The target was a STAS/SEC14 domain-containing protein from Planococcaceae.

Target sequence: MLSFFTSKDEQTFAIEVEGKVTKDDLKKFDNVVFEKFRNDQKFNVYAVIGDIDTPTAGAMFEELAIDAKRWSQYNKLAVVSEKDWLDKVSGALDKLPGVQAKHFPMDQMEAAWDWIKER

Starting nanobody, numbered sequentially along the chain: EVQLVESGGGLVQPGGSLRLSCAASGFPLVLAGNIHWVRRAPGKGEELVARINVLEDSTYYADSVKGRFTISADISKNTAYLQMNSLRVEDTAVYYCARHDGFLGDWDNIDYFDHWGQGTLVTVSS

Folding the sequences together gives this model.
Amino acid sequence: MLSFFTSKDEQTFAIEVEGKVTKDDLKKFDNVVFEKFRNDQKFNVYAVIGDIDTPTAGAMFEELAIDAKRWSQYNKLAVVSEKDWLDKVSGALDKLPGVQAKHFPMDQMEAAWDWIKER
Amino acid sequence: EVQLVESGGGLVQPGGSLRLSCAASGFPLVLAGNIHWVRRAPGKGEELVARINVLEDSTYYADSVKGRFTISADISKNTAYLQMNSLRVEDTAVYYCARHDGFLGDWDNIDYFDHWGQGTLVTVSS
């Protein structure tokens, strides 16, 4: 399931990802982005990731960052989770042009917000 | 476009070795989650040979190949490998690499593999 929560920054979507994630969840996320930002505006994502199957997480990030027409609009992706394998995911996403991605453990949620807000 | 291209097949004597390659394009291998090797022997159905989860660095092997085959991945080359040692005549097959649809469960269900390579023939014969 992918759900939104209150963001600490106007240009950042705050999302929680837990359990079963579907393509419909990703379509809902894309619709929310479309409603809020024009095609030429960049935005950040603050994602809290709980329990999710590793292959599903890989497919989700591939869809959102690489296959979606909006990948050029991503600026910073903060990935907050206790799942260590998200370091590898964040590292791969950080290599995309114009994108910064970083993994934070759950006890560093405020540090992740500080990083999102850096210029 | 997602593509998987196998190479490295050929004719080898029993006891010999081959290394198969699966070159991925259109996606970063690290995001695939699972990459599989599947083989089809003459007159037989599909058999799952090996799986690697690149994110967790975990592997699975069919009992028929344990201790003889090793699956690995090189993220910098976007390529997965199957090292086949101590080959036997019964290993003769067309070998395919495939990617599982990450949004479906049942990670070893061949029916849920969404991208396949063209296959590479391995013949083990004296």

All structures and binding outcomes described here were computed, and none was measured.

The first candidate combined L31F with F103Y and was a far poorer predicted binder than the starting design, which served as the initial reference. In the binder's CDR1 loop, Leu31 had rested against target Glu62 and Val89, while Phe103 in CDR3 had nestled among target Thr22, Lys23, Leu26, Thr56, Ala59 and Met60. With both side chains enlarged, the binder could not be placed reliably, and neither change could be blamed alone.

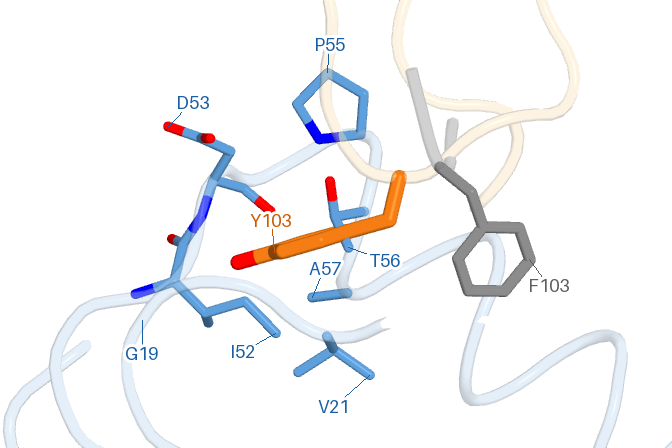
F103Y is overlaid on the reference pose near target Val21, Asp53, Pro55 and Thr56, with the old side chain gray, the new one orange and target residues blue. These views use one predicted model apiece and draw its polar contacts as dashes; some don't hold up in repeat predictions, and the text doesn't count them.

P28Y with F103I was predicted to diminish binding sharply. Pro28 in CDR1 had lain against target Ile66, and tyrosine replaced its compact, rigid ring with a bulky one. Isoleucine kept binder position 103 hydrophobic but gave up the flat aromatic face. No dependable complex emerged to show which mattered more.

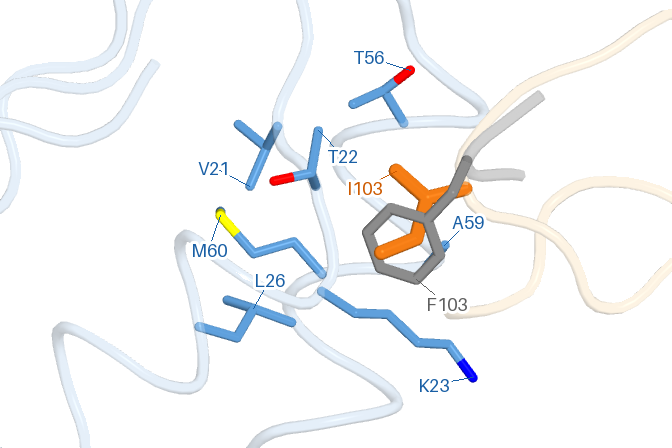
F103I is shown among target Thr22, Lys23, Leu26, Ala59 and Met60.

With R99K alone, predicted affinity was much lower. Arg99 in CDR3 had formed a salt bridge with target Glu62, and the lysine variant had no convincing binding mode. Since the positive charge was retained, arginine's reach or its forked hydrogen-bonding group probably mattered.

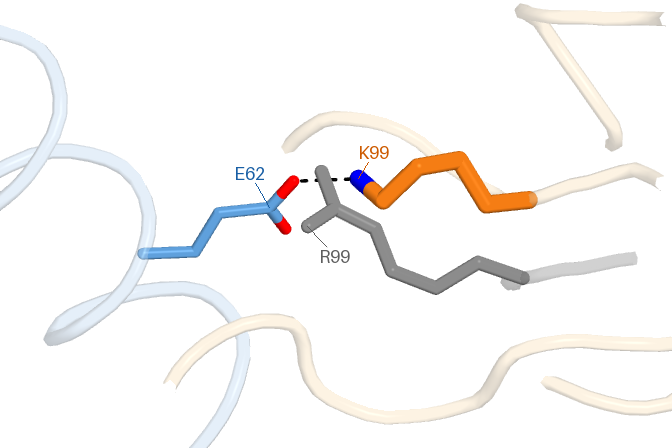
R99K is shown beside target Glu62.

V54W and E56H, both in CDR2, were together predicted to impair binding severely. Binder Val54 had made a backbone hydrogen bond to target Lys88, and binder Glu56 had both touched and hydrogen-bonded to target Thr54. Added bulk or the lost carboxylate could have been responsible, but the modelled complex was too uncertain to tell.

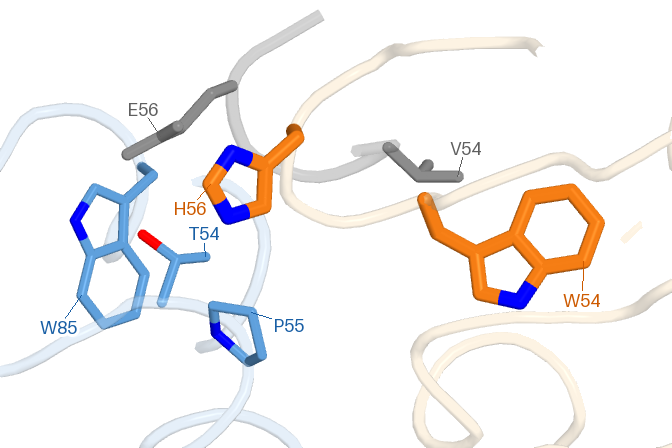
V54W and E56H appear with target Thr54, Pro55 and Trp85.

F103Y by itself made a far poorer predicted binder, with no trustworthy placement on the target. Tyrosine adds only a hydroxyl, so the largely nonpolar site around binder Phe103 seemed to lack either room or a partner for that group. This change would have been enough to explain the first candidate's result.

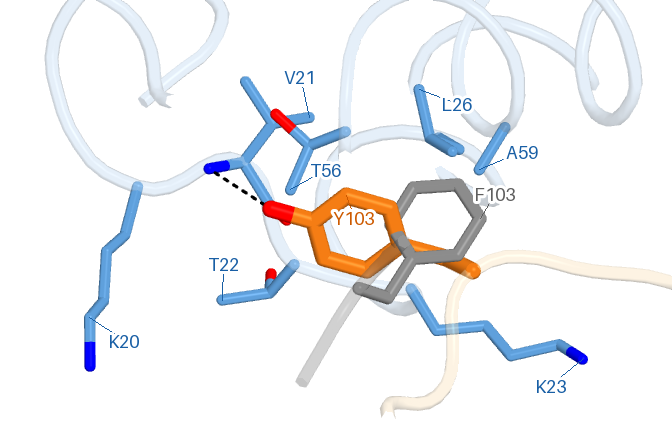
F103Y is shown near target Val21, Lys23, Leu26 and Ala59.

Predicted affinity was also far lower for F27H with N53M. Phe27 in CDR1 had only grazed target Glu62, and Asn53 in CDR2 had only brushed target Thr54 and Pro55. Such faint contacts did not explain why the candidate lost a well-defined binding mode.

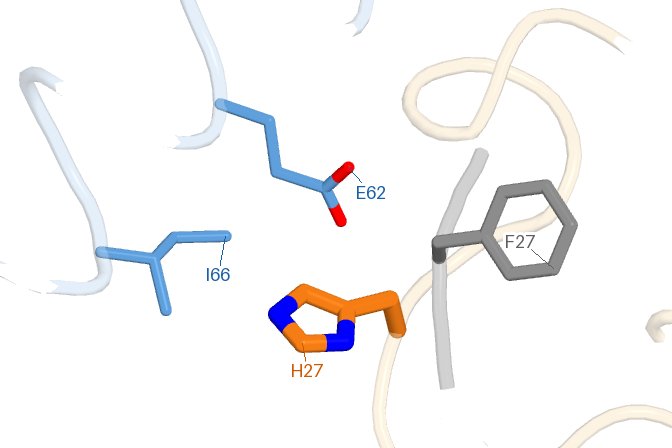
F27H appears with target Glu62 and Ile66.

L31F with N34Y, both in CDR1, was predicted to boost binding greatly. Where leucine had reached target Glu62 and Val89, binder Phe31 also met Gly58, Phe61, Ala92 and Leu93. Binder Tyr34 settled against target Pro55, which asparagine had hardly reached. In CDR2, Asn53 gained packing against target Thr54 and Glu56 against target Trp85, although Val54 lost its backbone hydrogen bond. The rings probably covered nonpolar surface more fully, though their shares could not be separated. This candidate became the reference, carrying both changes forward.

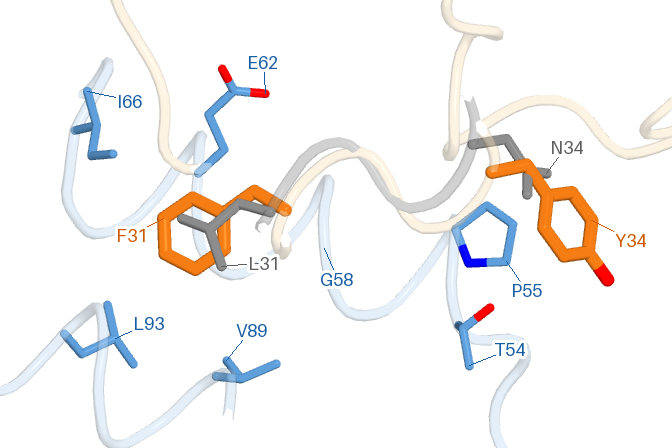
L31F and N34Y are shown with target Pro55, Gly58, Glu62, Val89 and Leu93.

Against this new reference, L104G was a poorer predicted binder. Neither residue at this CDR3 position held a lasting contact with the target. Elsewhere, binder Asp101 gained a salt bridge to target Lys23, binder Phe103 traded target Met60 for Thr56, and binder Asn53 lost its packing on target Thr54. A flexible glycine may have let the loop settle less favorably.

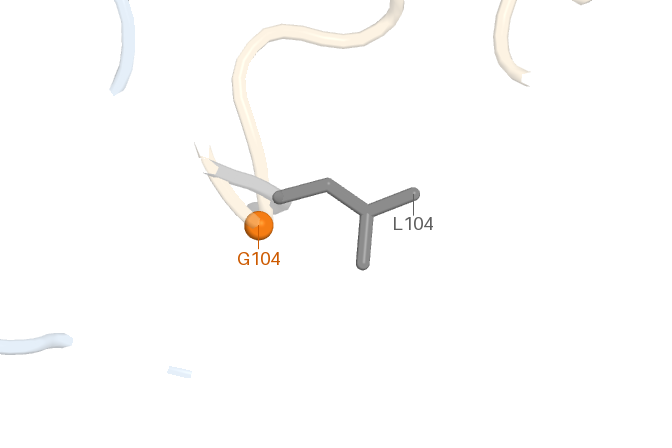
L104G is shown with no target residue close enough to draw.

D57G with R99Q was predicted to diminish binding. Asp57 in CDR2, paired with target Lys88 in the starting design, had no stable contact in the reference, and glycine made none. Binder Gln99 reduced the salt bridge with target Glu62 to a neutral hydrogen bond, a plausible but unisolated cause. Binder Phe103 also exchanged target Val21 for Thr56, and binder Asp101 again paired with target Lys23.

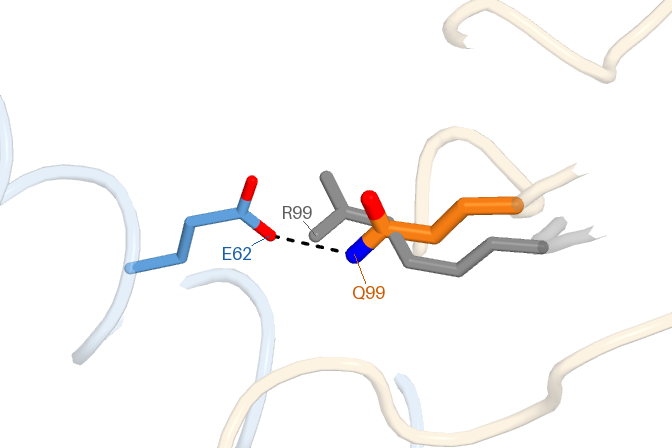
R99Q is shown beside target Glu62.

For G33L with G102A, predicted affinity was much lower. Gly33 in CDR1 had skimmed target Thr54 and Pro55, while Gly102 in CDR3 had hydrogen-bonded through its backbone to target Thr56. Glycine fits tight spaces and unusual turns, so either new side chain might have interfered, but no reliable structure showed how.

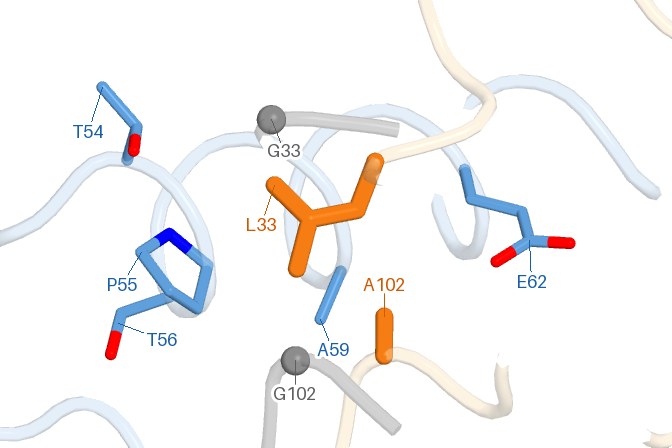
G33L and G102A appear with target Thr54, Pro55, Thr56 and Ala59.

F31W with L55D was predicted to impair binding heavily, and the binder's position became uncertain. Leu55 in CDR2 had sat among target Thr54, Trp85, Lys88 and Val89, where burying a charged aspartate would probably be costly despite the nearby lysine. Tryptophan may also have been too large for the space binder Phe31 had filled.

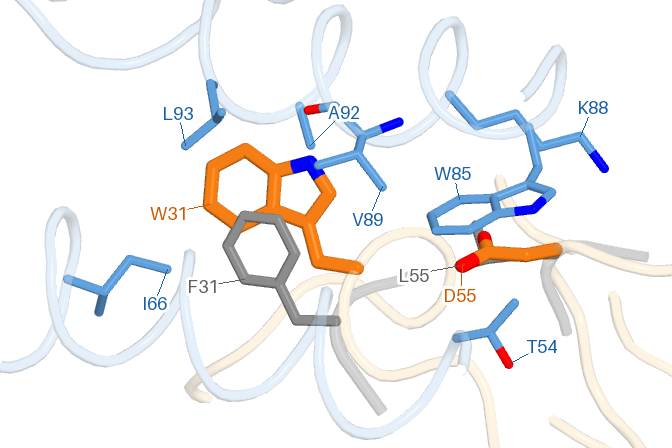
F31W and L55D are overlaid on the reference pose near target Trp85, Lys88, Val89 and Leu93.

Pairing A32G with G102A gave a far poorer predicted binder that could not be confidently positioned. Ala32 in CDR1 had made only glancing contact with target Pro55. The recurrence of G102A cast suspicion on disturbing the backbone that bonded to target Thr56, although that change was never tested alone.

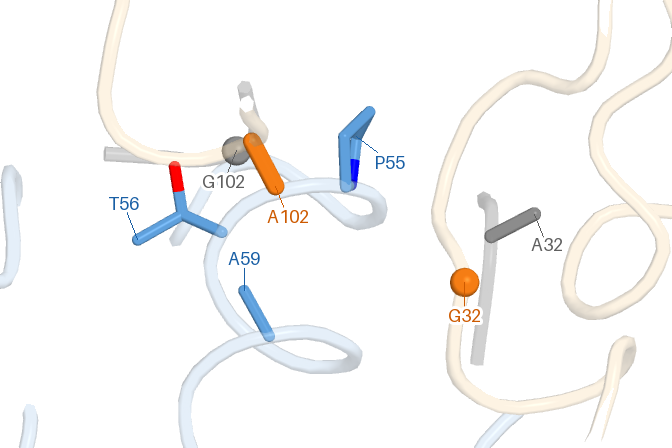
A32G and G102A are shown with target Pro55, Thr56 and Ala59.

With H100A and W107F, both in CDR3, predicted affinity was higher. Binder position 100 had no persistent target contact before or after, and Phe107 lay against target Asp53 and Pro55 just as tryptophan had. The contacts therefore did not explain the gain, though smaller side chains may have eased the loop's fit. Both changes passed into the reference.

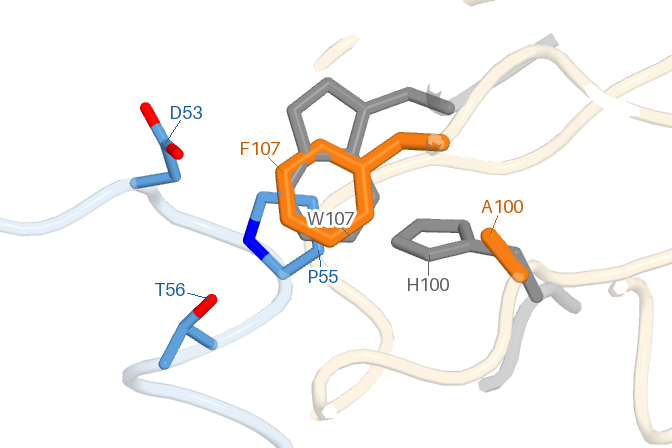
H100A and W107F appear with target Asp53, Pro55 and Thr56.

G105K with F107Y was predicted to diminish binding greatly. In CDR3, Lys105 just brushed target Asp53, where glycine had made no regular contact, and Tyr107 kept the ring's packing while adding hydrogen bonds to target Asp53 and Thr56. Binder Val54 regained its backbone bond to target Lys88, but binder Phe31 and Asn53 lost their packing on target Val89 and Thr54, respectively. Extra hydrogen bonds may not have repaid the lost packing and the cost of taking polar groups out of water.

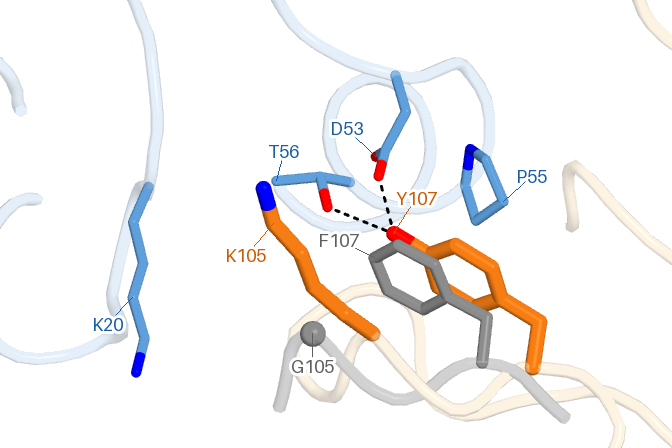
G105K and F107Y are shown with target Lys20, Asp53, Pro55 and Thr56.

G33P alone was predicted to improve binding. Proline pressed against target Thr54 and Pro55, which glycine had scarcely touched. Nearby in CDR1, Phe31 gained a backbone-to-backbone hydrogen bond with target Ala59, while binder Leu55 lost its backbone bond to target Lys88. Proline probably filled a small gap and steadied the loop, in a way the larger leucine tried alongside G102A may not have. The change joined the reference.

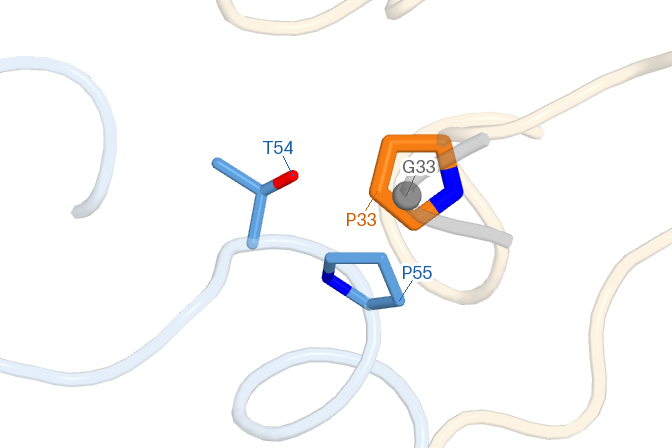
G33P is shown against target Thr54 and Pro55.

L55S with F103K produced a much poorer predicted binder, without a credible docked arrangement. Serine removed most of the side chain that had met target Trp85 and Val89, and lysine put a charge where a ring had met target Val21, Leu26 and Met60. Either loss of hydrophobic contact could have sufficed.

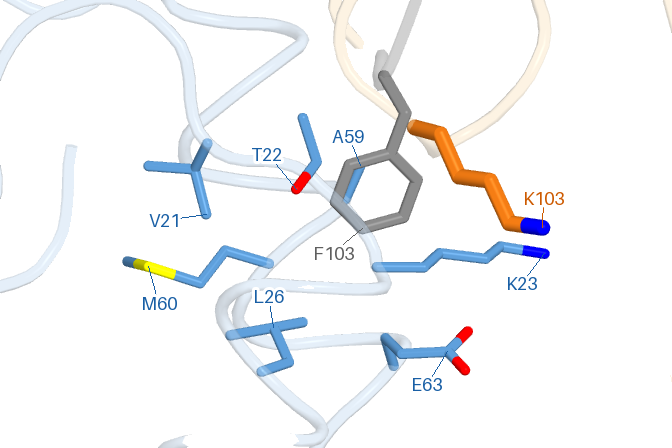
F103K is overlaid on the reference pose among target Val21, Lys23, Leu26, Met60 and Glu63.

Predicted affinity was far lower with P28K and F103V. Binder Pro28 had by now come to rest on target Ala92, whereas lysine found no consistent partner. Binder Val103 only grazed target Val21, Thr22 and Ala59 and no longer reached Lys23, Leu26, Met60 or Glu63. Although binder Phe31 picked up target Ile66, the underfilled site probably contributed to the decline.

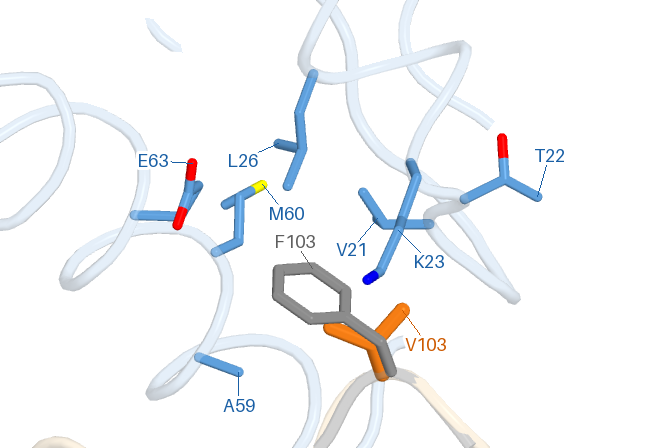
F103V appears among target Val21, Thr22, Leu26, Ala59 and Met60.

F31Y with Y34Q was predicted to impair binding severely and left the complex poorly defined. The first change added a hydroxyl to a ring that had lain against target Val89, Ala92 and Leu93, and the second removed the ring covering target Pro55. Both brought more polarity to largely nonpolar contacts, which may explain their joint effect.

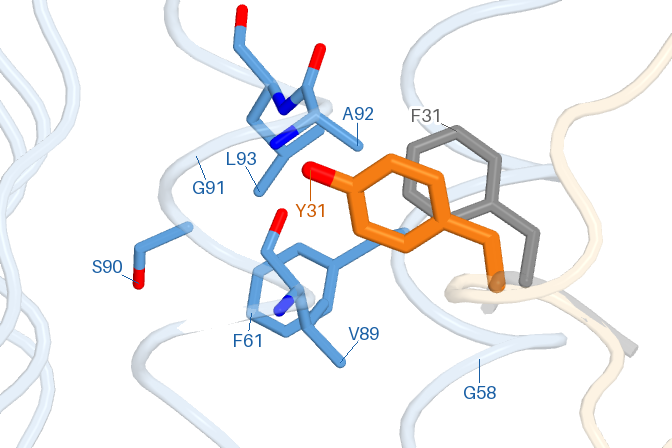
F31Y is overlaid on the reference pose near target Phe61, Val89, Ala92 and Leu93.

The best design overall carried L31F, G33P, N34Y, H100A and W107F. It was a far better predicted binder than the start, with a confidently modelled interface.

Its sequence: EVQLVESGGGLVQPGGSLRLSCAASGFPLVFAPYIHWVRRAPGKGEELVARINVLEDSTYYADSVKGRFTISADISKNTAYLQMNSLRVEDTAVYYCARADGFLGDFDNIDYFDHWGQGTLVTVSS

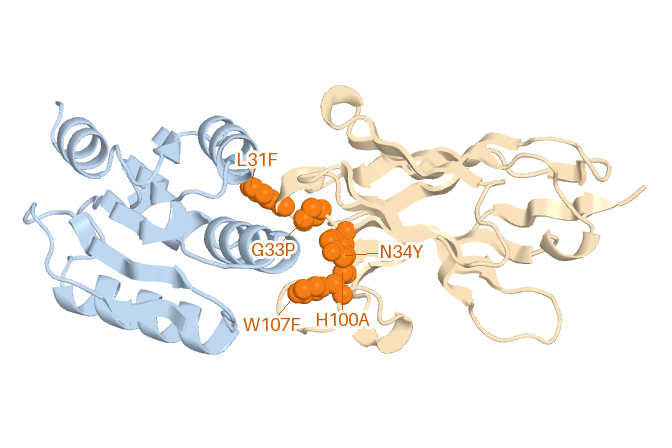
The whole final complex shows the target in pale blue and the binder in pale orange, with side chains that differ from the start as orange spheres.

Against this target, the predictions favored closely fitted hydrophobic side chains: binder Phe103 among target Val21, Leu26, Ala59 and Met60, binder Phe31 against target Val89, Ala92 and Leu93, and binder Leu55 against target Trp85 and Val89. Around the target's Asp53 to Thr56 stretch, they favored a compact Pro33, rings at Tyr34 and Phe107, polar Asn53 and Glu56, and the bare backbone of Gly102. Binder Arg99 was the preferred partner for target Glu62.

The clearest things to avoid, each tested alone, were tyrosine at binder position 103, lysine at 99 and glycine at 104. Paired changes argued less directly against smaller or charged residues at 103, polar ones at 55, a side chain at 102, extra bulk at 31, and hydroxyls on the rings at 31 and 107.